Editing a nanobody against a phage tail assembly protein

The binder covers a helical surface of a phage tail assembly protein, where charged and polar side chains lie among nonpolar ones. It is a nanobody, a single antibody domain, and reaches this surface with its CDR1 and CDR3 loops. Nothing here has been made or tested: all structures and binding outcomes are computed.

Target sequence: MEKITLEYPVEIDGQNYGELSMRRPVLRDMLIAEQKGGSDLKKESVTFSNLCEVTPEIIQALDMKDYKKLQAVYSGFLS

Starting binder: QVQLVESGGGLVQAGGSLRLSCAASRSWILIKNMGWYRQAPGKQRELVADISLDGSTNYADSVKGRFTIARDNAKNTAYLQMNSLKPEDTAVYYCNAEIVTLIRRELWGQGTQVTVSS

Co-folded model of the target and the binder:
């Protein structure tokens, strides 16, 4: 798992998130994303919620600077 | 669908300058690498320059010192400044980008003609 420190923490339902942890993706994660469909952005963000083991609401509330950190970590898994 | 939008080519006299631009059609997408390849008639496509997300650059020997590549990450746009142009720089220039949207993908622009007259 890789840790991502949030520059702009998220608070949802009284819970404060200052850090996320992302597991490495496996092929099943890609198959699930394709089955769900939707835009590329929706597929990516839902996949990140699964990889970080949080609800999609948490990912949707991220500052884009922090969202791009998730993208960078994810991309690193594929290199 | 994410596309690369190219501009800036044309006809110029030897010793002149041109600036190419290449922008991704979506700002939210992560672009790992951006750059240009060129292909003259009857020749193989060759790397001209590329730039990584962290700003590291790579240039073909034939263009070092004359061409400069830069990127604006906020706009997902790369620029190729081409100075001291020579007739041998005449080619179609293709923007290329490596993107990651769940899988790694490579995108190509449609190509921009650059013609350097003597």
């Amino acid at each position: 798992m890789e840790k991502i420190t949030l520059e702009y923490p998220v608070e949802i339902d009284g819970q404060n998130y200052g850090e996320l942890s992302m597991r490495r993706p496996v092929l099943r994660d890609m198959l699930i994303a394709e089955q769900k469909g939707g835009s590329d952005l929706k597929k990516e963000s839902v996949t990140f919620s699964n990889l970080c083991e949080v609800t999609p609401e948490i990912i949707q509330a991220l500052d884009m600077k922090d969202y791009k950190k998730l993208q960078a970590v994810y991309s690193g898994f594929l290199s | 669908q994410v596309q690369l939008v190219e501009s800036g080519g044309g006809l110029v006299q030897a010793g002149g300058s041109l600036r190419l631009s290449c922008a991704a059609s979506r700002s939210w997408i992560l672009i790992k690498n951006m750059g240009w390849y060129r292909q003259a008639p009857g020749k193989q496509r060759e790397l001209v320059a590329d730039i990584s997300l962290d700003g590291s650059t790579n240039y073909a020997d034939s263009v070092k010192g004359r061409f400069t590549i830069a990127r604006d990450n906020a706009k997902n746009t790369a620029y190729l400044q081409m100075n001291s142009l020579k007739p041998e720089d005449t080619a179609v220039y293709y923007c290329n980008a490596e993107i990651v949207t769940l899988i790694r993908r490579e995108l190509w622009g449609q190509g921009t003609q650059v013609t350097v007259s003597s």

Residues are numbered sequentially along each chain, not by an antibody scheme. In the starting CDR1, W28 rests against target D40 and L41, L30 lies on target Q71, and K32 hydrogen-bonds to target S75. In CDR3, V100 and L102 both meet target Y74, and R105 forms a salt bridge with target D40. Each step edits the running best, initially this starting binder, and is compared with it.

Step 1. The edits are S27→A/L30→H, in CDR1. The backbone of S27 hydrogen-bonds to target K68, and L30 touches only target Q71. If this pair is introduced, the predicted verdict for binding is improvement, and it becomes the running best. A27 keeps the backbone bond, while H30 spreads across target Q71, A72 and S75. Binder K32 shifts its hydrogen bond to target S79, and L102 stops packing against Y74. The flat, polar histidine ring may suit this partly polar patch, though the edits are not tested separately.

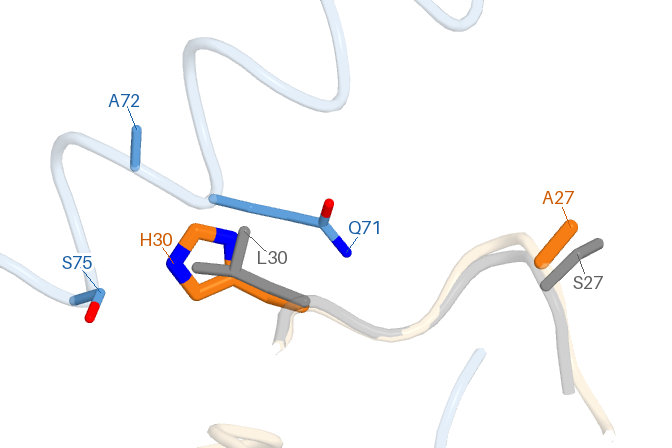
S27→A/L30→H near target Q71, A72 and S75, with old side chains in gray, new ones in orange and target residues in blue. The close-ups each come from a single predicted structure, whose polar contacts are dashed; some don't hold up in repeat predictions, and the text doesn't count them.

Step 2. L102→W/R104→Y changes CDR3. L102 lies against target K43, E44 and T47, with a backbone hydrogen bond to Y74, while R104 grazes target S75, L78 and S79. In the prediction, this set underperforms the running best. W102 keeps K43 and the backbone bond but trades E44 and T47 for target M30, A33 and E34. Y104 only brushes L78, and binder A27 loses its bond to K68. The bulky indole may fit poorly where leucine sits, shifting the binder.

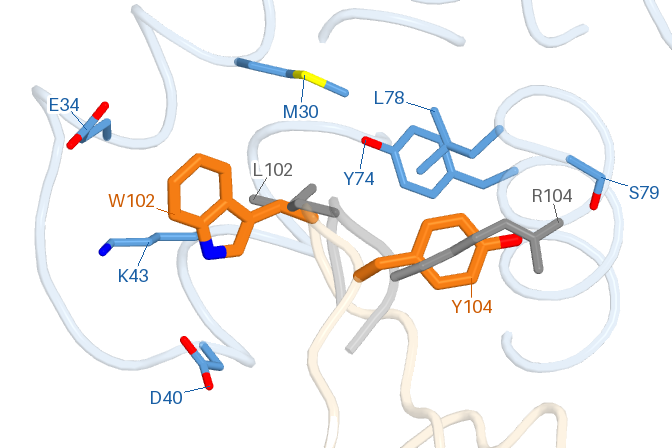
L102→W/R104→Y with target M30, E34, K43, Y74 and L78.

Step 3. I29→L/H30→R/K32→R returns to CDR1, where I29 skims target K68 and Q71, H30 covers Q71, A72 and S75, and K32 bonds to S79. With these edits, predicted binding weakens sharply. The model cannot place the binder reliably, so there are no new contacts to read. Two long, positive arginines may be unwelcome near target K68, but no single edit can be blamed.

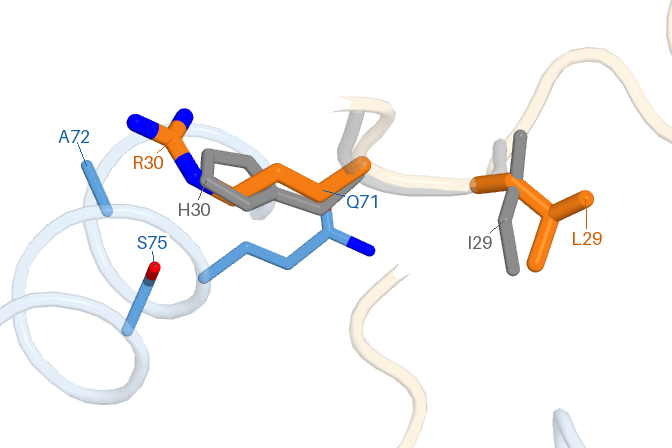
H30→R and I29→L beside target Q71, A72 and S75.

Step 4. L102→F replaces only the leucine that rests on target K43, E44 and T47. If it is introduced, the expected verdict is impairment. No dependable bound arrangement emerges. Phenylalanine is hydrophobic too, so the likely difficulty is shape: a rigid ring may not settle where a smaller, branched side chain does.

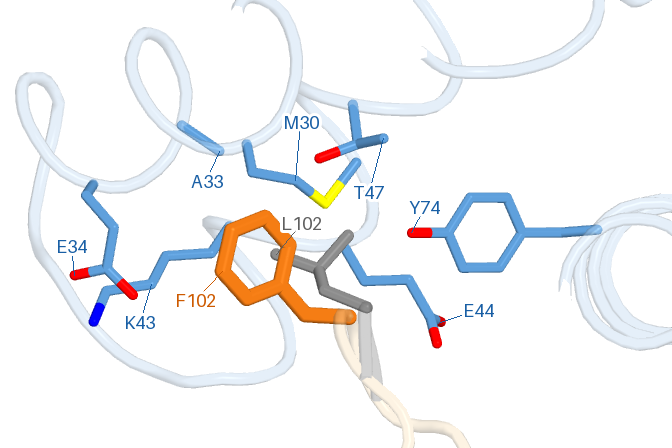
L102→F among target M30, K43, E44, T47 and Y74.

Step 5. I29→Y/H30→Q alters the isoleucine that grazes target K68 and Q71 and the histidine lying across Q71, A72 and S75. The pair is computed to fall far below the running best, and the binder's position becomes uncertain. Losing the histidine ring could be responsible, as could crowding by the larger tyrosine.

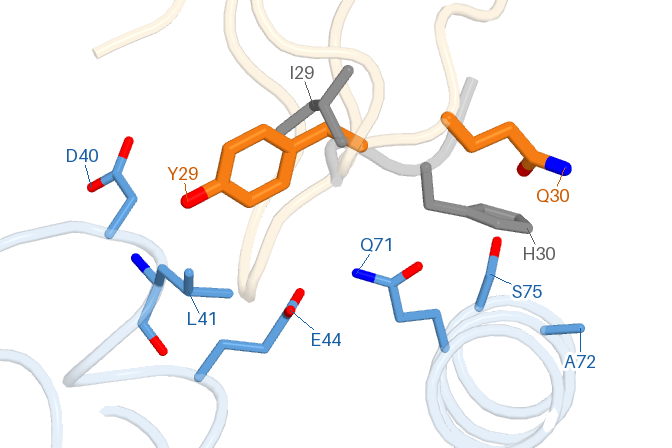
I29→Y/H30→Q with target D40, L41, Q71, A72 and S75.

Step 6. L102→D puts a short, acidic side chain in place of the leucine against target K43, E44 and T47. With this edit, modelled binding weakens greatly, and no trustworthy complex is found. Leucine probably packs against the carbon-rich parts of these polar residues. Aspartate offers little such surface and would bring a negative charge close to target E44.

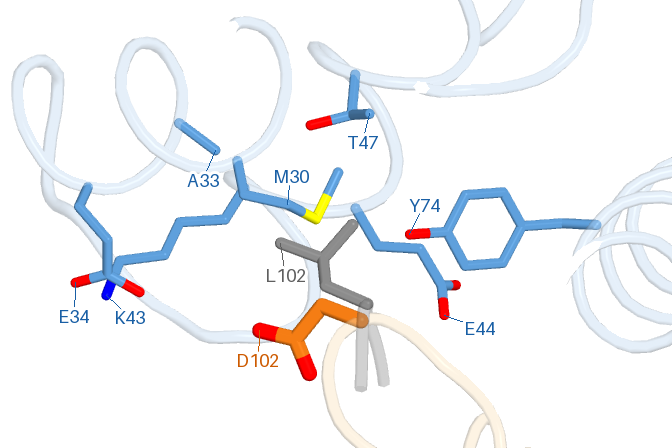
L102→D laid onto the earlier design's pose, with target K43, E44, T47 and Y74.

Step 7. H30→I exchanges the ring on target Q71, A72 and S75 for a branched hydrocarbon. If it is made, the predicted verdict is severe impairment, with the binder's placement unresolved. Since this edit stands alone, it shows how much position 30 matters. Isoleucine has neither the flat face nor the polar nitrogens of histidine, and the patch may favor both.

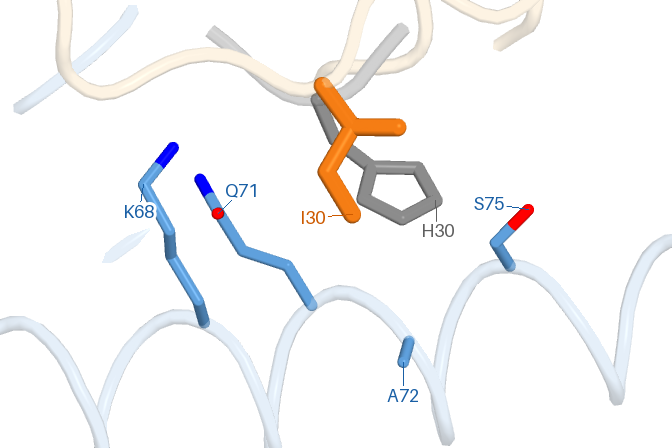
H30→I next to target K68, Q71, A72 and S75.

Step 8. L102→F/R104→F replaces the leucine on target K43, E44 and T47 and the arginine that brushes S75, L78 and S79. This set is expected to underperform the running best, and it yields no reliable structure of the complex. The result resembles that of L102→F alone, so the second ring does not appear to compensate for the first.

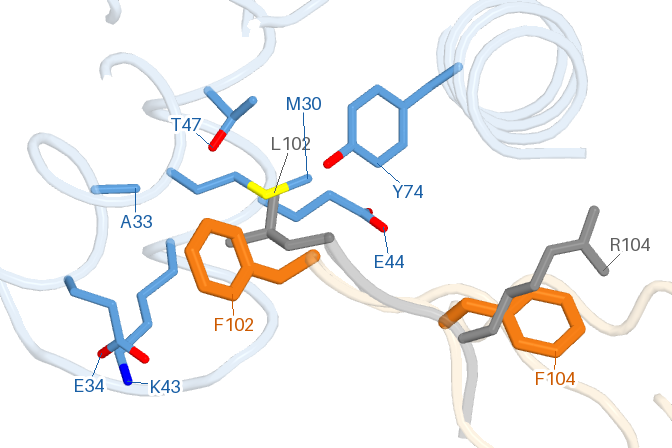
L102→F/R104→F with target M30, K43, E44, T47 and Y74.

Step 9. The edits are W28→F/K32→N. W28 packs against target D40 and L41, with a backbone hydrogen bond to Q71, and K32 bonds to target S79. With this pair, predicted binding weakens. F28 retains L41 and the backbone bond but no longer reaches D40, while N32 hydrogen-bonds to S75. The smaller ring plausibly covers too little of the target, although the asparagine may also contribute.

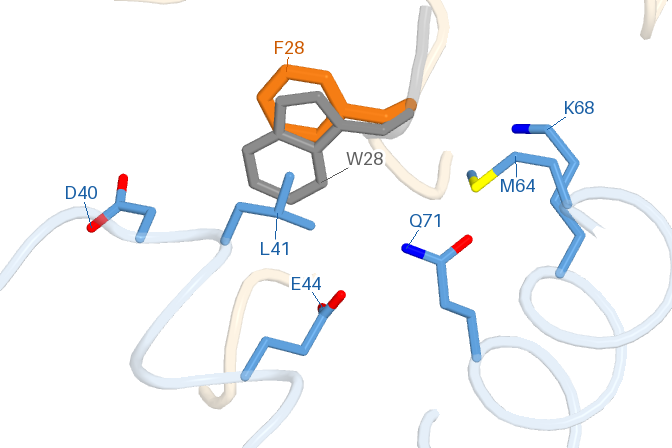
W28→F near target D40, L41 and Q71.

Step 10. K32→E reverses the charge of the residue bonded to target S79. If it is introduced, the computed verdict is a large improvement, and it joins the running best. E32 hydrogen-bonds to target S75, and binder L102 regains its packing against Y74. Lysine in the starting binder and asparagine in step 9 also reach S75, so that bond alone is an unlikely explanation. A carboxylate may accept it more strongly, or the negative charge may better suit the surroundings.

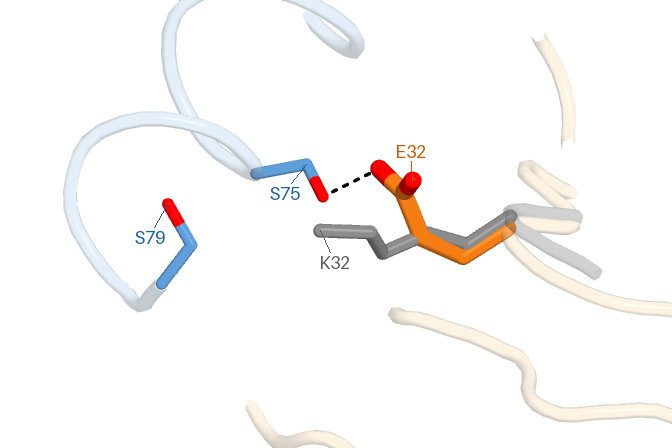
K32→E beside target S75 and S79.

Step 11. T101→D/L102→D changes adjacent CDR3 residues. T101 lightly touches target D40 and E44, and L102 now rests on K43, E44, T47 and Y74. The pair is predicted to underperform the running best by a wide margin, and the model settles on no convincing complex. L102→D is already damaging alone, and another carboxylate near target D40 and E44 probably adds repulsion.

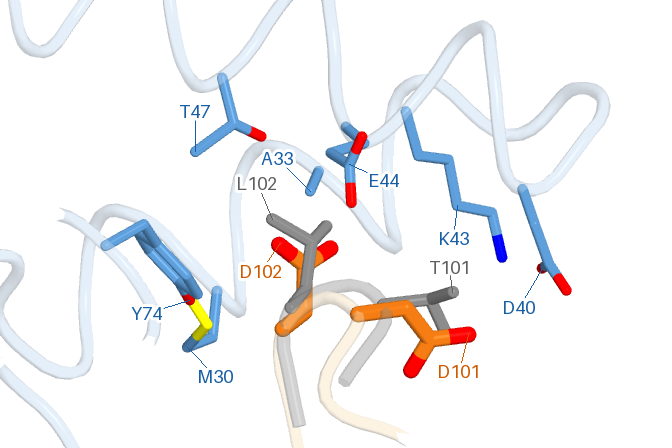
T101→D/L102→D laid onto the earlier design's pose, with target D40, K43, E44 and T47.

Step 12. T101→I/I103→M/R105→Y edits CDR3 around L102. T101 grazes target D40 and E44, I103 grazes target L78, and R105 makes the salt bridge to D40. With these edits, predicted binding improves, and all three are carried forward. I101 packs against D40 and M103 against target M30, while Y105 has no lasting contact. Binder L102 now also meets M30 and gives up its packing against Y74. The added nonpolar contact seems to outweigh the lost salt bridge, though each edit's share is unknown.

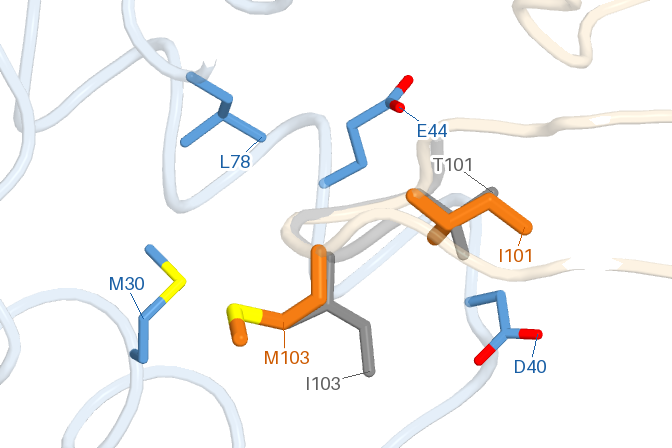
T101→I and I103→M with target M30, D40, E44 and L78.

Step 13. E32→D shortens the acidic side chain that hydrogen-bonds to target S75. If it is introduced, the predicted verdict is essentially no change, so the running best keeps E32. D32 makes the same bond, which suggests that the carboxylate matters more here than its exact reach.

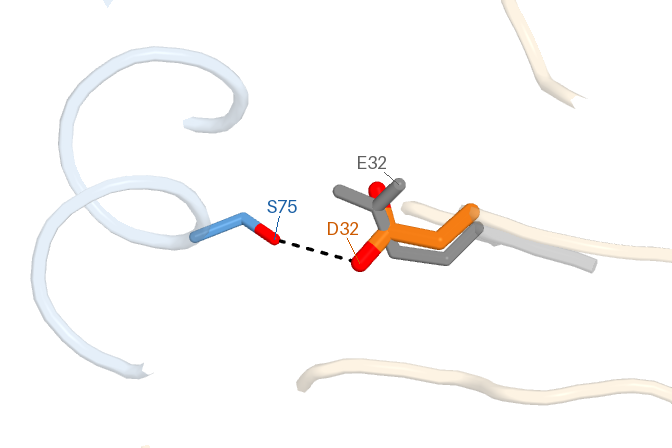
E32→D next to target S75.

Step 14. A27→Y/V100→T/L102→W spans both loops. A27 bonds through its backbone to target K68, V100 rests on target Y74, and L102 lies against target M30, K43, E44 and T47. This set is computed to trail the running best badly. Y27 keeps the backbone bond, T100 adds a hydrogen bond to S75, and W102 extends to target A33, E34 and D40 and bonds to E44 and T47. Binder I29 and I101 gain contacts too, but W28 loses D40 and M103 loses M30. The richer contacts do not account for so large a decline, though tryptophan may be displacing its neighbors.

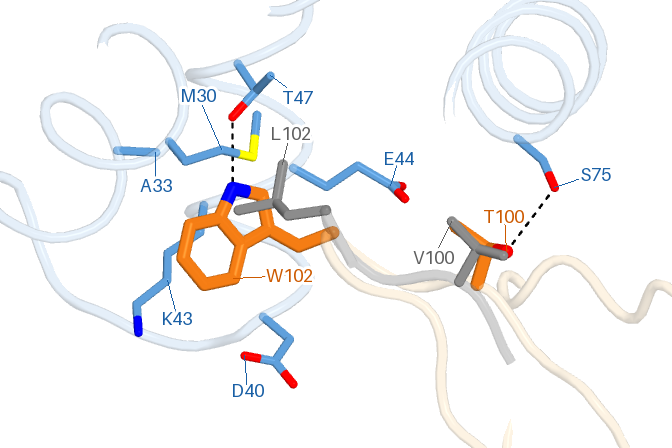
L102→W and V100→T with target M30, D40, K43, E44, T47 and S75.

Step 15. E32→V/V100→L replaces the glutamate bonded to target S75 and the valine on target Y74. With this pair, expected binding drops steeply. V32 only brushes S75, L100 touches both Y74 and S75, and binder M103 parts from target M30. Valine's side chain cannot hydrogen-bond, so losing the carboxylate is a likely cause, but the larger leucine may also disturb CDR3.

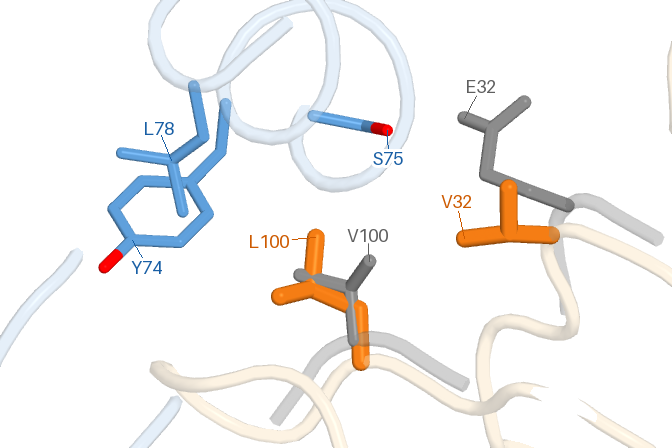
E32→V/V100→L near target Y74, S75 and L78.

Step 16. L102→E/R104→Y alters the leucine on target M30, K43, E44 and T47 and the arginine that skims target L78. If both are introduced, the predicted verdict is major impairment. E102 keeps M30 and the backbone bond to Y74 and hydrogen-bonds to T47, but no longer packs against K43 or E44. Y104 bonds to S75 and rests on L78, while binder M103 loses M30. The new polar bonds apparently cannot replace leucine's packing, in keeping with the aspartate variants.

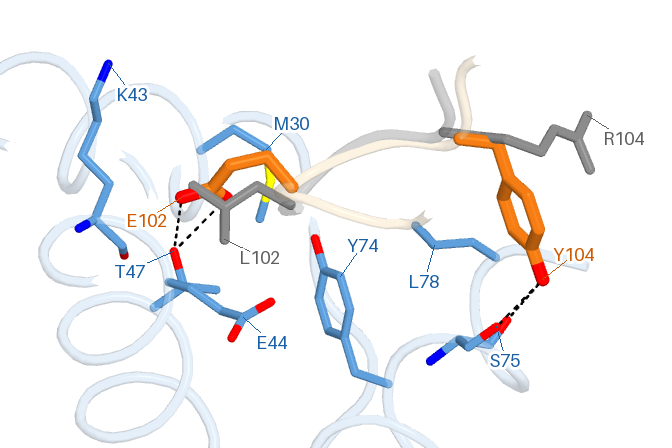
L102→E/R104→Y with target M30, K43, E44, T47, S75 and L78.

Step 17. H30→Q changes only the histidine covering target Q71, A72 and S75. The variant is predicted to underperform the running best greatly. Q30 holds on to Q71 alone, and a new bond from binder R104 to the backbone of S75 does not make up the difference. Polarity by itself seems insufficient here, and the ring's broad coverage is probably what counts.

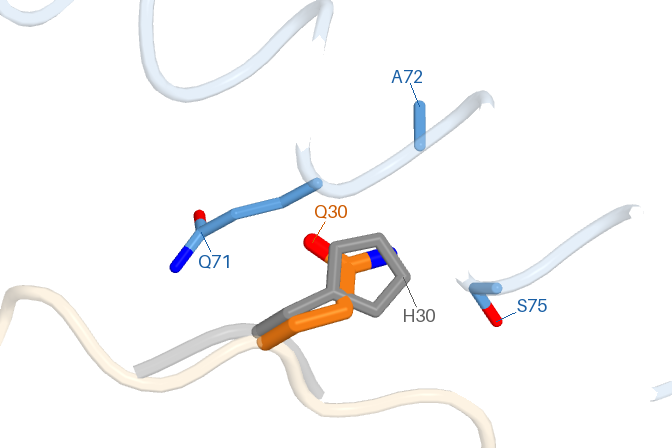
H30→Q beside target Q71, A72 and S75.

Step 18. H30→I/M103→Y replaces the histidine on target Q71, A72 and S75 and the methionine that meets target M30. With these edits, modelled binding weakens markedly, and the binder has no well-defined position. H30→I has a similar effect alone in step 7, so little can be concluded about the tyrosine.

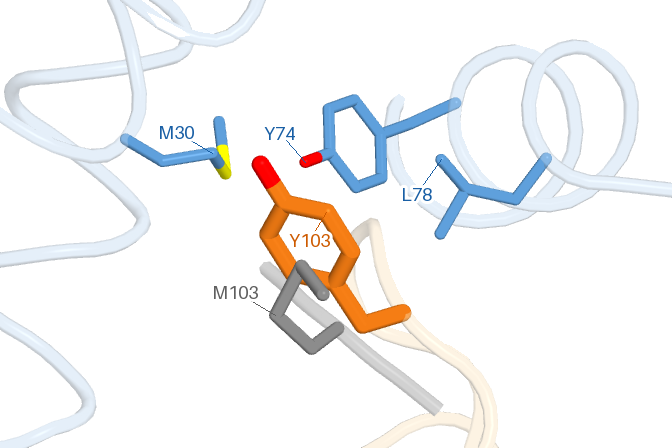
M103→Y laid onto the earlier design's pose, with target M30, Y74 and L78.

The best design overall comes from step 12 and carries S27→A/L30→H/K32→E/T101→I/I103→M/R105→Y. It is predicted to bind far better than the starting nanobody, and its interface is modelled with confidence.

Final binder: QVQLVESGGGLVQAGGSLRLSCAASRAWIHIENMGWYRQAPGKQRELVADISLDGSTNYADSVKGRFTIARDNAKNTAYLQMNSLKPEDTAVYYCNAEIVILMRYELWGQGTQVTVSS

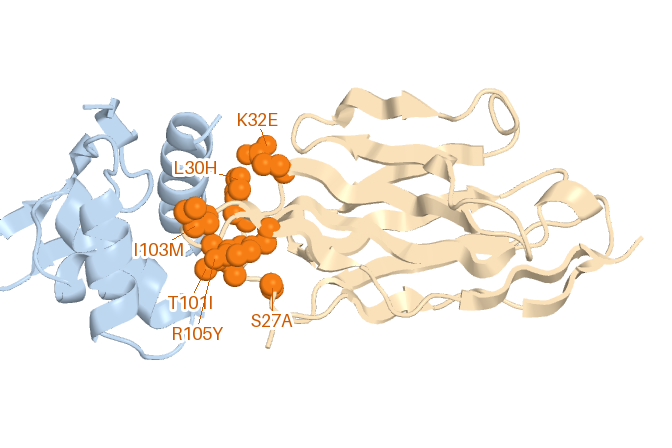
The whole final complex, with the target in pale blue, the binder in pale orange and side chains that differ from the start as orange spheres.

In CDR1, the predictions favor histidine at binder position 30, lying across target Q71, A72 and S75, and an acidic residue at 32, either glutamate or aspartate, bonded to S75. They also support keeping the large W28 ring against target D40 and L41, though its replacement is tested only in a pair. Backbone bonds from positions 27 and 28 to target K68 and Q71 complete this side of the interface.

In CDR3, the predictions favor nonpolar side chains of moderate size: V100 on target Y74, I101 on D40, M103 on M30 and, with the clearest evidence, L102 against M30, K43, E44 and T47. The salt bridge from position 105 appears dispensable when I101 and M103 are present. The choices to avoid are aromatic or acidic residues at 102, isoleucine or glutamine at 30, and giving up the carboxylate at 32. On this surface, extra contacts do not by themselves bring better predicted binding, and the fit of these few side chains appears to matter more.